# Side-chain replacements in a minibinder against flagellar FliJ

The target was the flagellar protein FliJ from Gammaproteobacteria.

Target sequence: MSRQKRLQPVLRLAEGKAEEASRALGYLNQKIEQEAQTKEQLKGYEKEYLQLMRCGDEPGRRMDIQAVLRYQAFVQRLEHAQIQQQEQIELLQRQKDQVTEHWIKTRARVKGLESIIESARREEEREAERKEQKLADEFTSTRYARNS

Starting binder sequence: GPENESPEEKAKKKKLLKEIKKTFKEIKKLYKNTMKLAPDNEIALRIWRNAKDLYDFVLTNYGNAADLELALKQLKKYKAQMEKEEKKAKAAAQ

A model of the two together, with the target as the first chain:
């Protein structure tokens, strides 16, 4: 079995690892986007609360102290949730950085193996051409010696 | 209604309002100290806005003594939160 053919399983394994890293990056990017969207929604709800508090001049929309306290408790939960979302986003960004570094290494490994395999293929072709030429020369020489 | 309040209820509300005003003044002092040292502290700004909104609402819409007890309890929470922010600001200014 030729060297290039013996290296094919190694290349396939390296390709699999690069593909796994690529899928992990896709997942992390998608998750970061989802968490960012959730944070923006929470920020929007807080903005709506502040708008409603400022527009409390409508006569049919009276608030009492208990209603104010409920709104403030709700805003505090929104602010806590935003902090939690930001911490999660930062964690995912660090994970993405680590996977990106890993992905770069797996891609470099694949490219290195492809280069080695191509070099081995070319060397085998050159050697096969030399053997074919040598055999043809030997066949011609032997044929002349016997016929003469 | 407020017109039917017992003398005990009126006295309790007066005591609670006095405590509410005292607590709010303490929050205001803590906020001013914090913003002098850390003018970009968004947590302190949000605590102050919530405390002021609650205080202003209490002054215009008293409610019963139970409502005032709840308001005072919440203002004390805001005071504790602002004390933490003042301590952070003082430590950062070292």
């Amino acid at each position: 079995m030729s060297r290039q053919k013996r290296l094919q399983p190694v290349l396939r394994l390296a390709e699999g690892k690069a593909e796994e890293a690529s899928r992990a990056l896709g997942y992390l990017n998608q998750k970061i986007e989802q968490e960012a969207q959730t944070k923006e929604q929470l920020k929007g709800y807080e903005k709506e609360y502040l708008q409603l508090m400022r527009c409390g001049d409508e006569p049919g929309r009276r608030m009492d102290i208990q209603a104010v306290l409920r709104y403030q408790a709700f805003v505090q939960r929104l602010e806590h949730a935003q902090i939690q979302q930001q911490e999660q986003i930062e964690l995912l960004q660090r994970q993405k950085d680590q996977v990106t570094e890993h992905w770069i290494k797996t891609r470099a490994r694949v490219k290195g193996l492809e280069s080695i395999i191509e070099s081995a293929r070319r060397e085998e072709e050159r050697e096969a051409e030399r053997k074919e030429q040598k055999l043809a020369d030997e066949f011609t020489s032997t044929r002349y010696a016997r016929n003469s | 209604g407020p017109e039917n309040e017992s003398p005990e209820e009126k006295a309790k509300k007066k005591k609670l309002l006095k405590e509410i005003k005292k607590t709010f003044k303490e929050i205001k002092k803590l906020y001013k100290n914090t913003m002098k040292l850390a003018p970009d502290n968004e947590i302190a700004l949000r605590i102050w806005r919530n405390a002021k909104d609650l205080y202003d609402f209490v002054l215009t819409n008293y409610g019963n003594a139970a409502d005032l007890e709840l308001a005072l309890k919440q203002l004390k929470k805001y005071k504790a939160q602002m004390e933490k922010e003042e301590k952070k600001a003082k430590a950062a200014a070292q």

All structures and binding effects described here were computed, not measured.

## Binder helices 2 and 3

Trial 1 changed binder arginine 46 to leucine, asparagine 50 to isoleucine and leucine 54 to phenylalanine in helix 2, and aspartate 67 to glutamate in helix 3. The first three had contacted target Glu79, Gln72 and Leu69, respectively, while Asp67 had touched target Ile65 and hydrogen-bonded to Gln66. The variant scored below the starting design, which remained the parent sequence. No reliable complex was modelled, leaving the cause open.

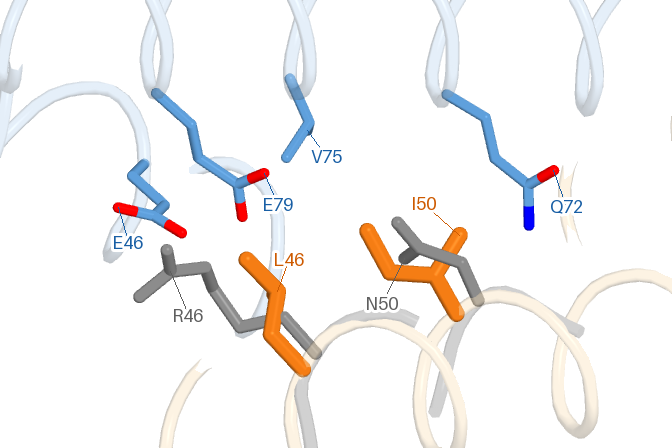
Arginine 46 to leucine and asparagine 50 to isoleucine, overlaid on the parent pose, with old side chains gray, new ones orange and target residues, including Gln72 and Glu79, blue. These views use one predicted model apiece and draw its polar contacts as dashes; the text follows the consensus of the predictions, so the two can differ.

Trial 2 combined arginine 46 to aspartate, phenylalanine 57 to tyrosine, asparagine 61 to tyrosine and leucine 70 to glutamine. On the target, Arg46 had met Glu79; Phe57 had rested against Met63, Asp64, Ile65 and Val68; Asn61 had grazed Arg62 and Ile65; and Leu70 had covered Gln66 and Leu69. The set was predicted to impair binding. Its placement was uncertain, but an acid facing target Glu79 and added polarity at hydrophobic contacts were plausible liabilities.

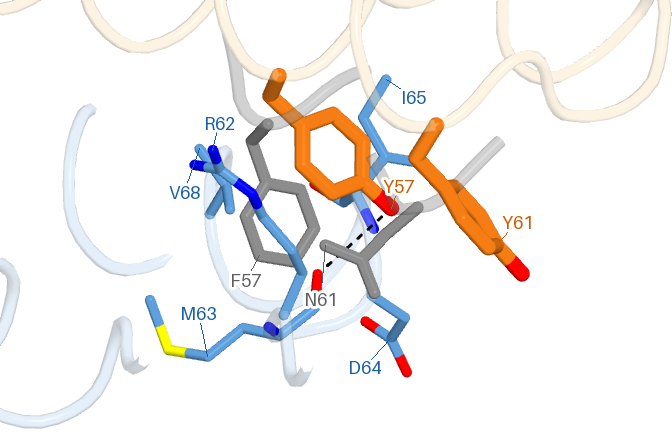
Phenylalanine 57 to tyrosine and asparagine 61 to tyrosine, with target Arg62, Met63, Ile65 and Val68.

Trial 3 changed leucine 54 to phenylalanine, phenylalanine 57 to aspartate and leucine 70 to glutamate, all facing the target stretch from Met63 to Leu69. It scored below the parent sequence and yielded no dependable pose. Carboxylates are costly to remove from water and probably suited this largely hydrophobic patch poorly.

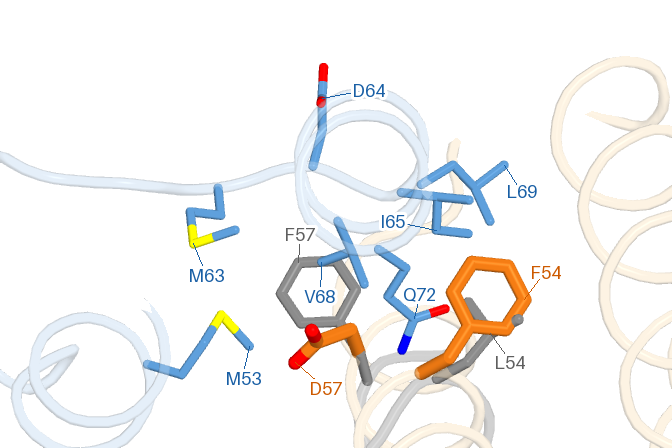
Phenylalanine 57 to aspartate and leucine 54 to phenylalanine, overlaid on the parent pose, with target Met63, Ile65, Val68 and Leu69.

## Around binder positions 46 and 50

Trial 4 changed only asparagine 50 to tyrosine, at a site joined to target Gln72 by a backbone hydrogen bond. The replacement was predicted to improve binding and entered the parent sequence. Tyr50 kept that bond, lay against target Gln72, Val75, Gln76 and Glu79, and hydrogen-bonded to Glu79. The gain probably came from a ring that covered more of the target helix while offering a polar tip.

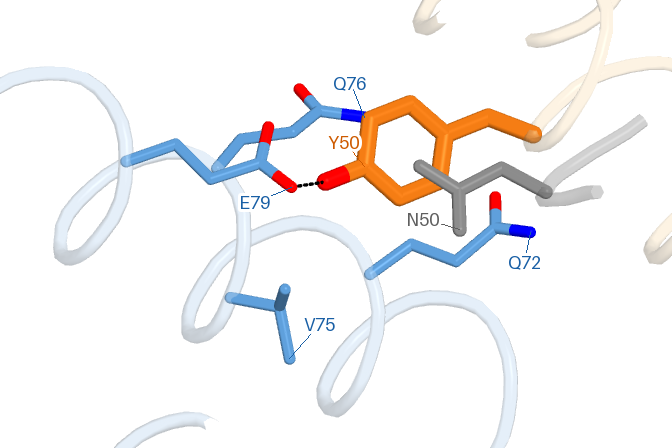
Asparagine 50 to tyrosine, with target Gln72, Val75, Gln76 and Glu79.

Trial 5 introduced arginine 46 to glutamine, tyrosine 50 to serine, leucine 54 to valine and aspartate 67 to alanine. The old residues had supplied, respectively, a salt bridge to target Glu79, the ring contacts just described, packing against target Leu69 and a hydrogen bond to target Gln66. This variant scored far below the parent sequence and could not be placed with confidence. Shortening all four side chains may have removed too much contact surface.

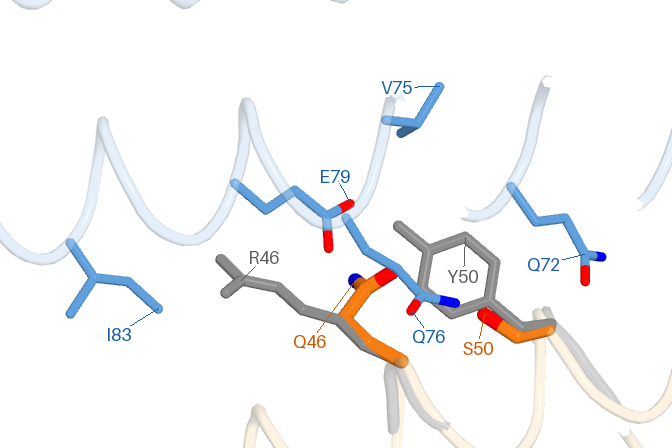
Tyrosine 50 to serine and arginine 46 to glutamine, overlaid on the parent pose, with target Gln72, Val75 and Glu79.

Trial 6 changed asparagine 41 to serine in a loop, and arginine 46 to phenylalanine and tryptophan 48 to leucine in helix 2. Only Arg46 had a steady partner, target Glu79. Predicted binding was essentially unchanged, and the parent sequence stayed. Phe46 gave up the salt bridge but touched target Glu79 and Ile83. Lost packing, of binder Tyr50 against target Gln72 and Val75 and of binder Val58 against target Ile65, may have offset any gain.

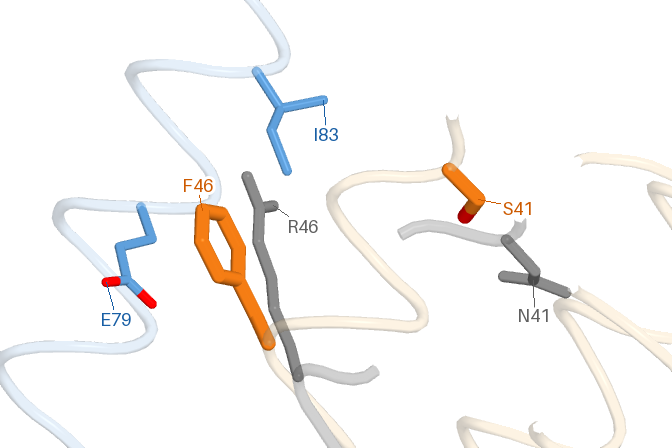
Arginine 46 to phenylalanine and asparagine 41 to serine, with target Glu79 and Ile83.

Trial 7 comprised tyrosine 50 to leucine, leucine 54 to arginine, phenylalanine 57 to leucine and leucine 68 to valine. The first three had lined the target from Met63 to Glu79, whereas Leu68 had only brushed target Ile65. The combination was predicted to impair binding severely. No trustworthy pose emerged, although losing two aromatic rings and putting a charge beside target Leu69 could both have contributed.

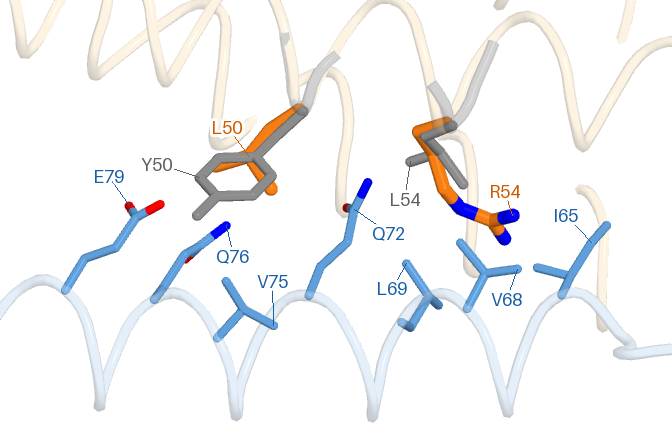
Tyrosine 50 to leucine and leucine 54 to arginine, overlaid on the parent pose, with target Leu69, Gln72 and Glu79.

Trial 8 changed glutamate 42 to glutamine, arginine 46 to phenylalanine and tyrosine 50 to asparagine, all in helix 2. Glu42 had lacked a steady contact, Arg46 had paired with target Glu79, and Tyr50 had spanned target Gln72 to Glu79. The variant scored above the parent sequence and replaced it. Binder Gln42, Ile43 and Phe46 now gathered on target Ile83, and Asn50 kept hydrogen bonds to target Gln72 and Glu79. Binder Arg49 gained a salt bridge to target Glu46 and contact with target Leu50. This broader interface apparently outweighed the lost tyrosine packing, though no single replacement could be credited.

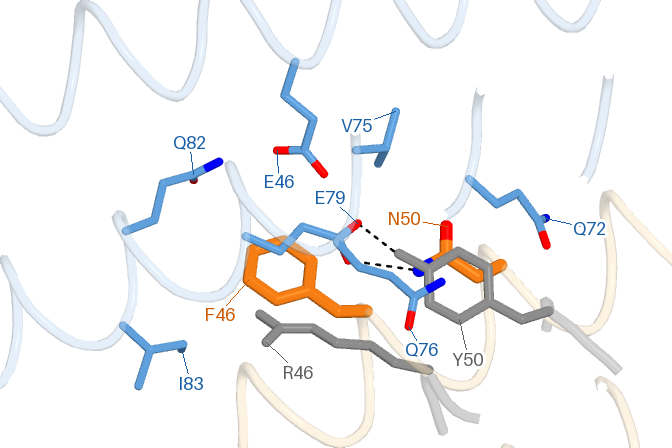
Tyrosine 50 to asparagine and arginine 46 to phenylalanine, with target Gln72, Glu79 and Ile83.

## Helix 3 and the face opposite target Glu79

Trial 9 changed lysine 77 to glutamate, at a helix 3 position without a persistent target partner. It scored about level with the parent sequence and was not kept. Glu77 found no partner either, which probably explained why the charge reversal was tolerated.

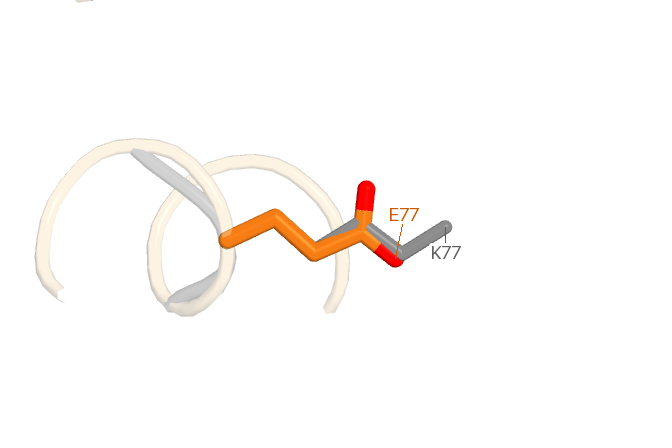
Lysine 77 to glutamate, with no target residue near enough to be drawn.

Trial 10 tested phenylalanine 46 to isoleucine, where the ring had lain against target Glu79 and Ile83. The replacement was predicted to impair binding. Ile46 reached only Glu79; binder Ile43 also lost target Ile83, and binder Arg49 lost target Glu46 and Leu50, although binder Asn50 gained packing against target Gln72. In this background, the smaller branched side chain seemed less able than the ring to support neighbouring contacts.

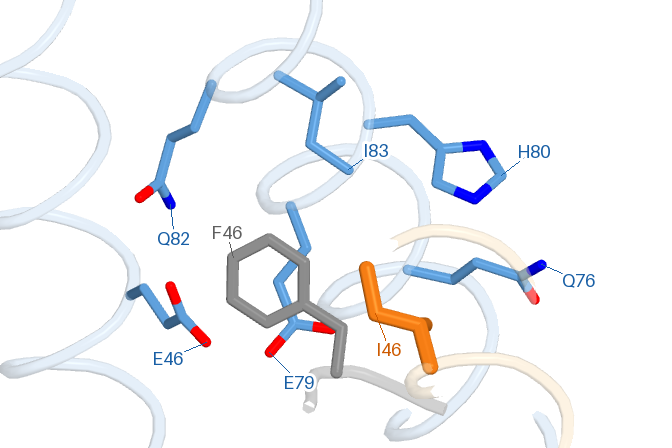
Phenylalanine 46 to isoleucine, with target Glu46, Glu79 and Ile83.

In trial 11, aspartate 67 to asparagine altered a helix 3 residue resting on target Ile65. Predicted binding hardly moved, so Asp67 was retained. Asn67 kept the contact and added a hydrogen bond to target Gln66, suggesting that neither that bond nor the negative charge was decisive.

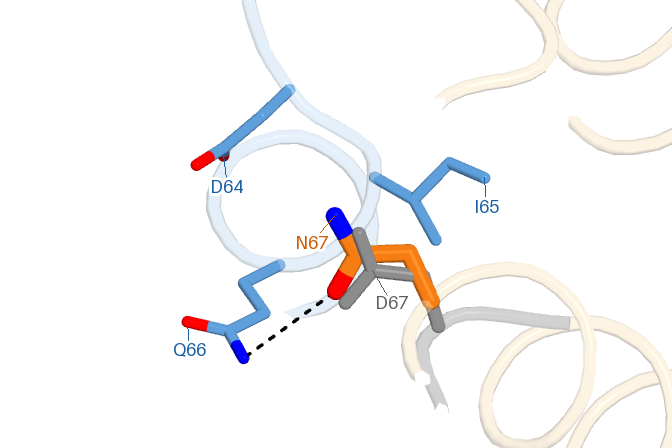
Aspartate 67 to asparagine, with target Asp64, Ile65 and Gln66.

Trial 12 combined phenylalanine 46 to lysine, leucine 54 to threonine and glutamine 74 to tryptophan. Phe46 had touched target Glu79 and Ile83, and the other two had shared target Leu69. The design scored far below the parent sequence, with no well-defined binding mode. Reduced hydrophobic surface on helix 2, or crowding by tryptophan on helix 3, might have been responsible.

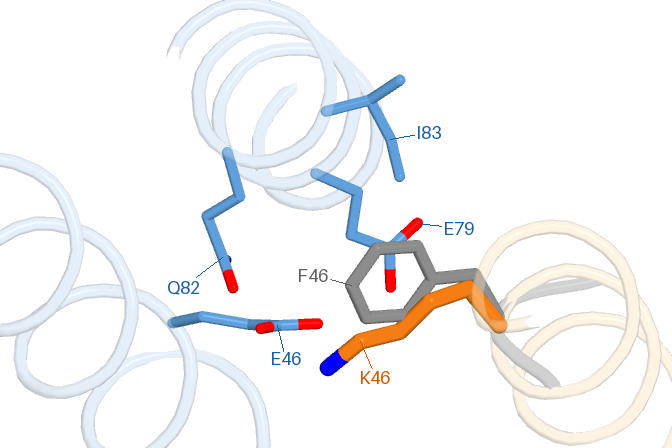
Phenylalanine 46 to lysine, overlaid on the parent pose, with target Glu79, Gln82 and Ile83.

Trial 13 changed isoleucine 43 to lysine, arginine 49 to histidine and asparagine 50 to arginine. Ile43 had touched target Ile83, and Asn50 had bonded to target Gln72 and Glu79. Arg49 had formed salt bridges with target Glu46 and Glu79 while lying against target Leu50 and near target Arg54. Together, the replacements were predicted to impair binding. Lys43 still met Ile83 and Arg50 formed a salt bridge with Glu79, but His49 made no lasting contact, and binder Tyr78 lost its hydrogen bond to target Gln76. The new arginine apparently could not make up for these losses.

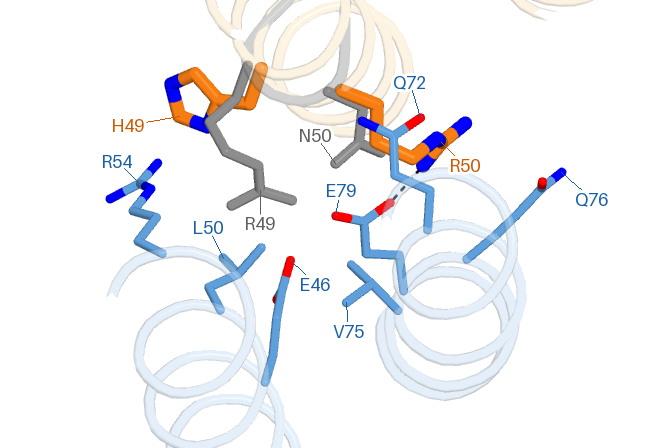
Asparagine 50 to arginine and arginine 49 to histidine, with target Glu46, Leu50, Gln72 and Glu79.

Trial 14 introduced phenylalanine 46 to leucine, leucine 54 to methionine and alanine 71 to isoleucine. Phe46 had covered target Glu79 and Ile83, Leu54 had met target Leu69, and Ala71 in helix 3 had skimmed target Ile65 and Leu69. The variant scored far below the parent sequence. The binder shifted, placing Leu46 against target Val75, Gln76 and Glu79, Met54 against Leu69 and Ile71 against Ile65. Binder Gln42 left target Ile83, and the salt bridge to target Glu46 disappeared. Added bulk at position 71 or the missing ring may have displaced the helices.

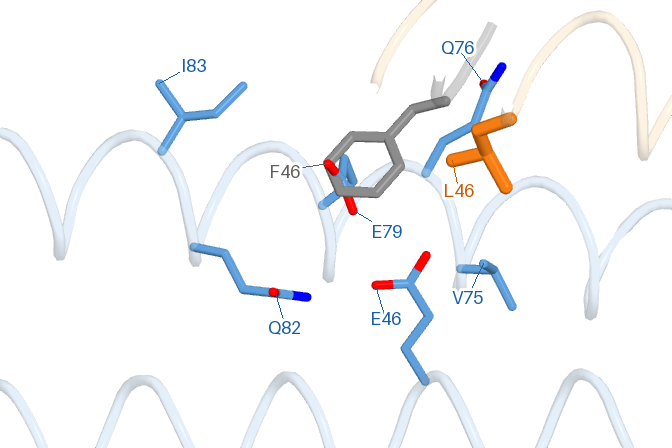
Phenylalanine 46 to leucine, with target Val75, Gln76, Glu79 and Ile83.

## Helix 2 and the adjoining loop

Trial 15 changed isoleucine 43 to methionine, leucine 54 to isoleucine and phenylalanine 57 to lysine. These residues had contacted target Ile83, Leu69 and the patch around Ile65, respectively. A large impairment of binding was predicted. The complex was too uncertain to interpret, though a flexible, charged lysine was probably a poor substitute for a ring among hydrophobic neighbours.

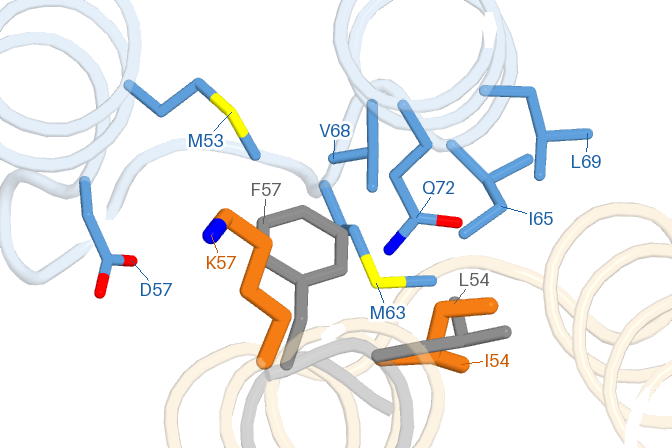
Phenylalanine 57 to lysine and leucine 54 to isoleucine, with target Met63, Ile65, Val68 and Leu69.

Trial 16 examined phenylalanine 46 to tyrosine, opposite target Glu79 and Ile83. It scored on a par with the parent sequence, which was retained. Tyr46 preserved both contacts and hydrogen-bonded to target Gln82. The ring seemed to matter more than the hydroxyl, whose new bond may merely have replaced one to water.

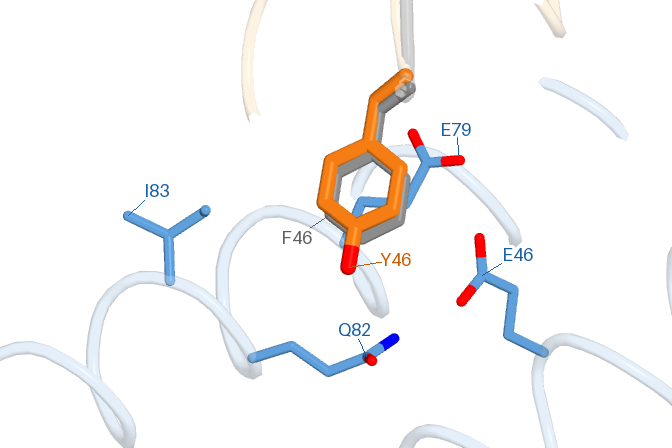
Phenylalanine 46 to tyrosine, with target Glu79, Gln82 and Ile83.

Trial 17 combined leucine 54 to serine, tyrosine 62 to phenylalanine and tyrosine 78 to phenylalanine. Leu54 had leaned on target Leu69, Tyr62 in the loop had grazed target Ile65, and Tyr78 in helix 3 had hydrogen-bonded to target Gln72 and Gln76. The set was predicted to impair binding greatly and gave no convincing pose. Loss of the leucine's hydrophobic surface, the Tyr78 hydroxyl or both offered a likely explanation.

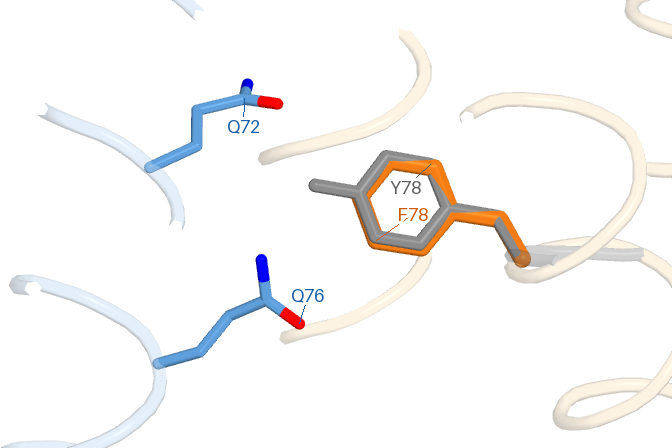
Tyrosine 78 to phenylalanine, overlaid on the parent pose, with target Gln72 and Gln76.

Trial 18 changed isoleucine 43 to alanine, leucine 45 to alanine and isoleucine 47 to threonine in helix 2, and tyrosine 62 to glycine in the loop. Ile43 had touched target Ile83, Tyr62 had scarcely reached target Ile65, and the others had no steady partners. The variant scored above the parent sequence and was carried forward. Binder Val58 regained target Ile65, but Ala43 only brushed target Ile83, binder Gln42 lost it, and binder Asp67 approached the like-charged target Asp64. These contacts did not explain the improvement.

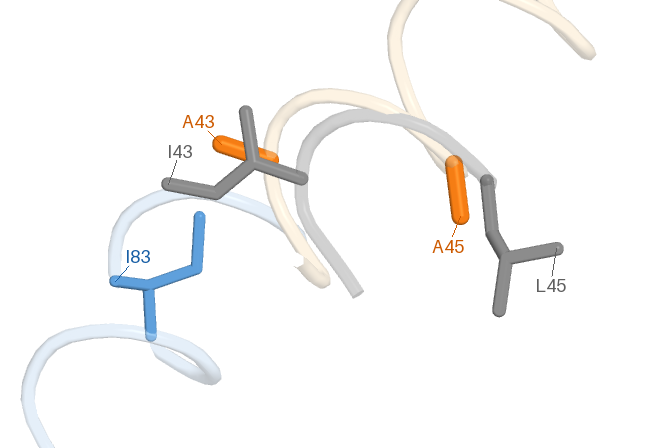
Isoleucine 43 to alanine and leucine 45 to alanine, with target Ile83.

## The whole interface

The design from trial 18 was the best overall, scoring far above the start with a confidently predicted interface. It retained glutamate 42 to glutamine, isoleucine 43 to alanine, leucine 45 to alanine, arginine 46 to phenylalanine, isoleucine 47 to threonine and tyrosine 62 to glycine.

Final binder sequence: GPENESPEEKAKKKKLLKEIKKTFKEIKKLYKNTMKLAPDNQAAAFTWRNAKDLYDFVLTNGGNAADLELALKQLKKYKAQMEKEEKKAKAAAQ

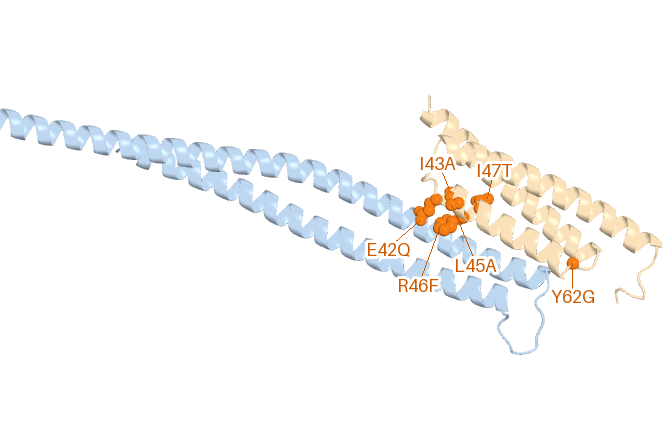
The final complex, with the target pale blue, the binder pale orange and side chains that differ from the start as orange spheres.

The predictions favored hydrophobic cover for target Met63, Ile65, Val68 and Leu69, supplied by binder Leu54, Phe57 and Val58 and bordered by Asp67, Leu70 and Gln74. Every variant that replaced Leu54 or Phe57 scored lower, although neither was changed alone. Against target Glu79, Gln82 and Ile83, binder position 46 was best served by an aromatic ring, with phenylalanine and tyrosine about equal.

Between these patches, the favored binder residues were polar: Arg49 paired with target Glu46 and Glu79, Asn50 bonded to target Gln72 and Glu79, and Tyr78 bonded to target Gln72 and Gln76. Tyrosine at position 50 was predicted to help in the starting background, but the best design did without it. The predictions argued against a smaller aliphatic residue at position 46 and, on the weaker evidence of combined replacements, against charges at positions 54, 57 or 70, added bulk at 71, and removal of Arg49 or the Tyr78 hydroxyl.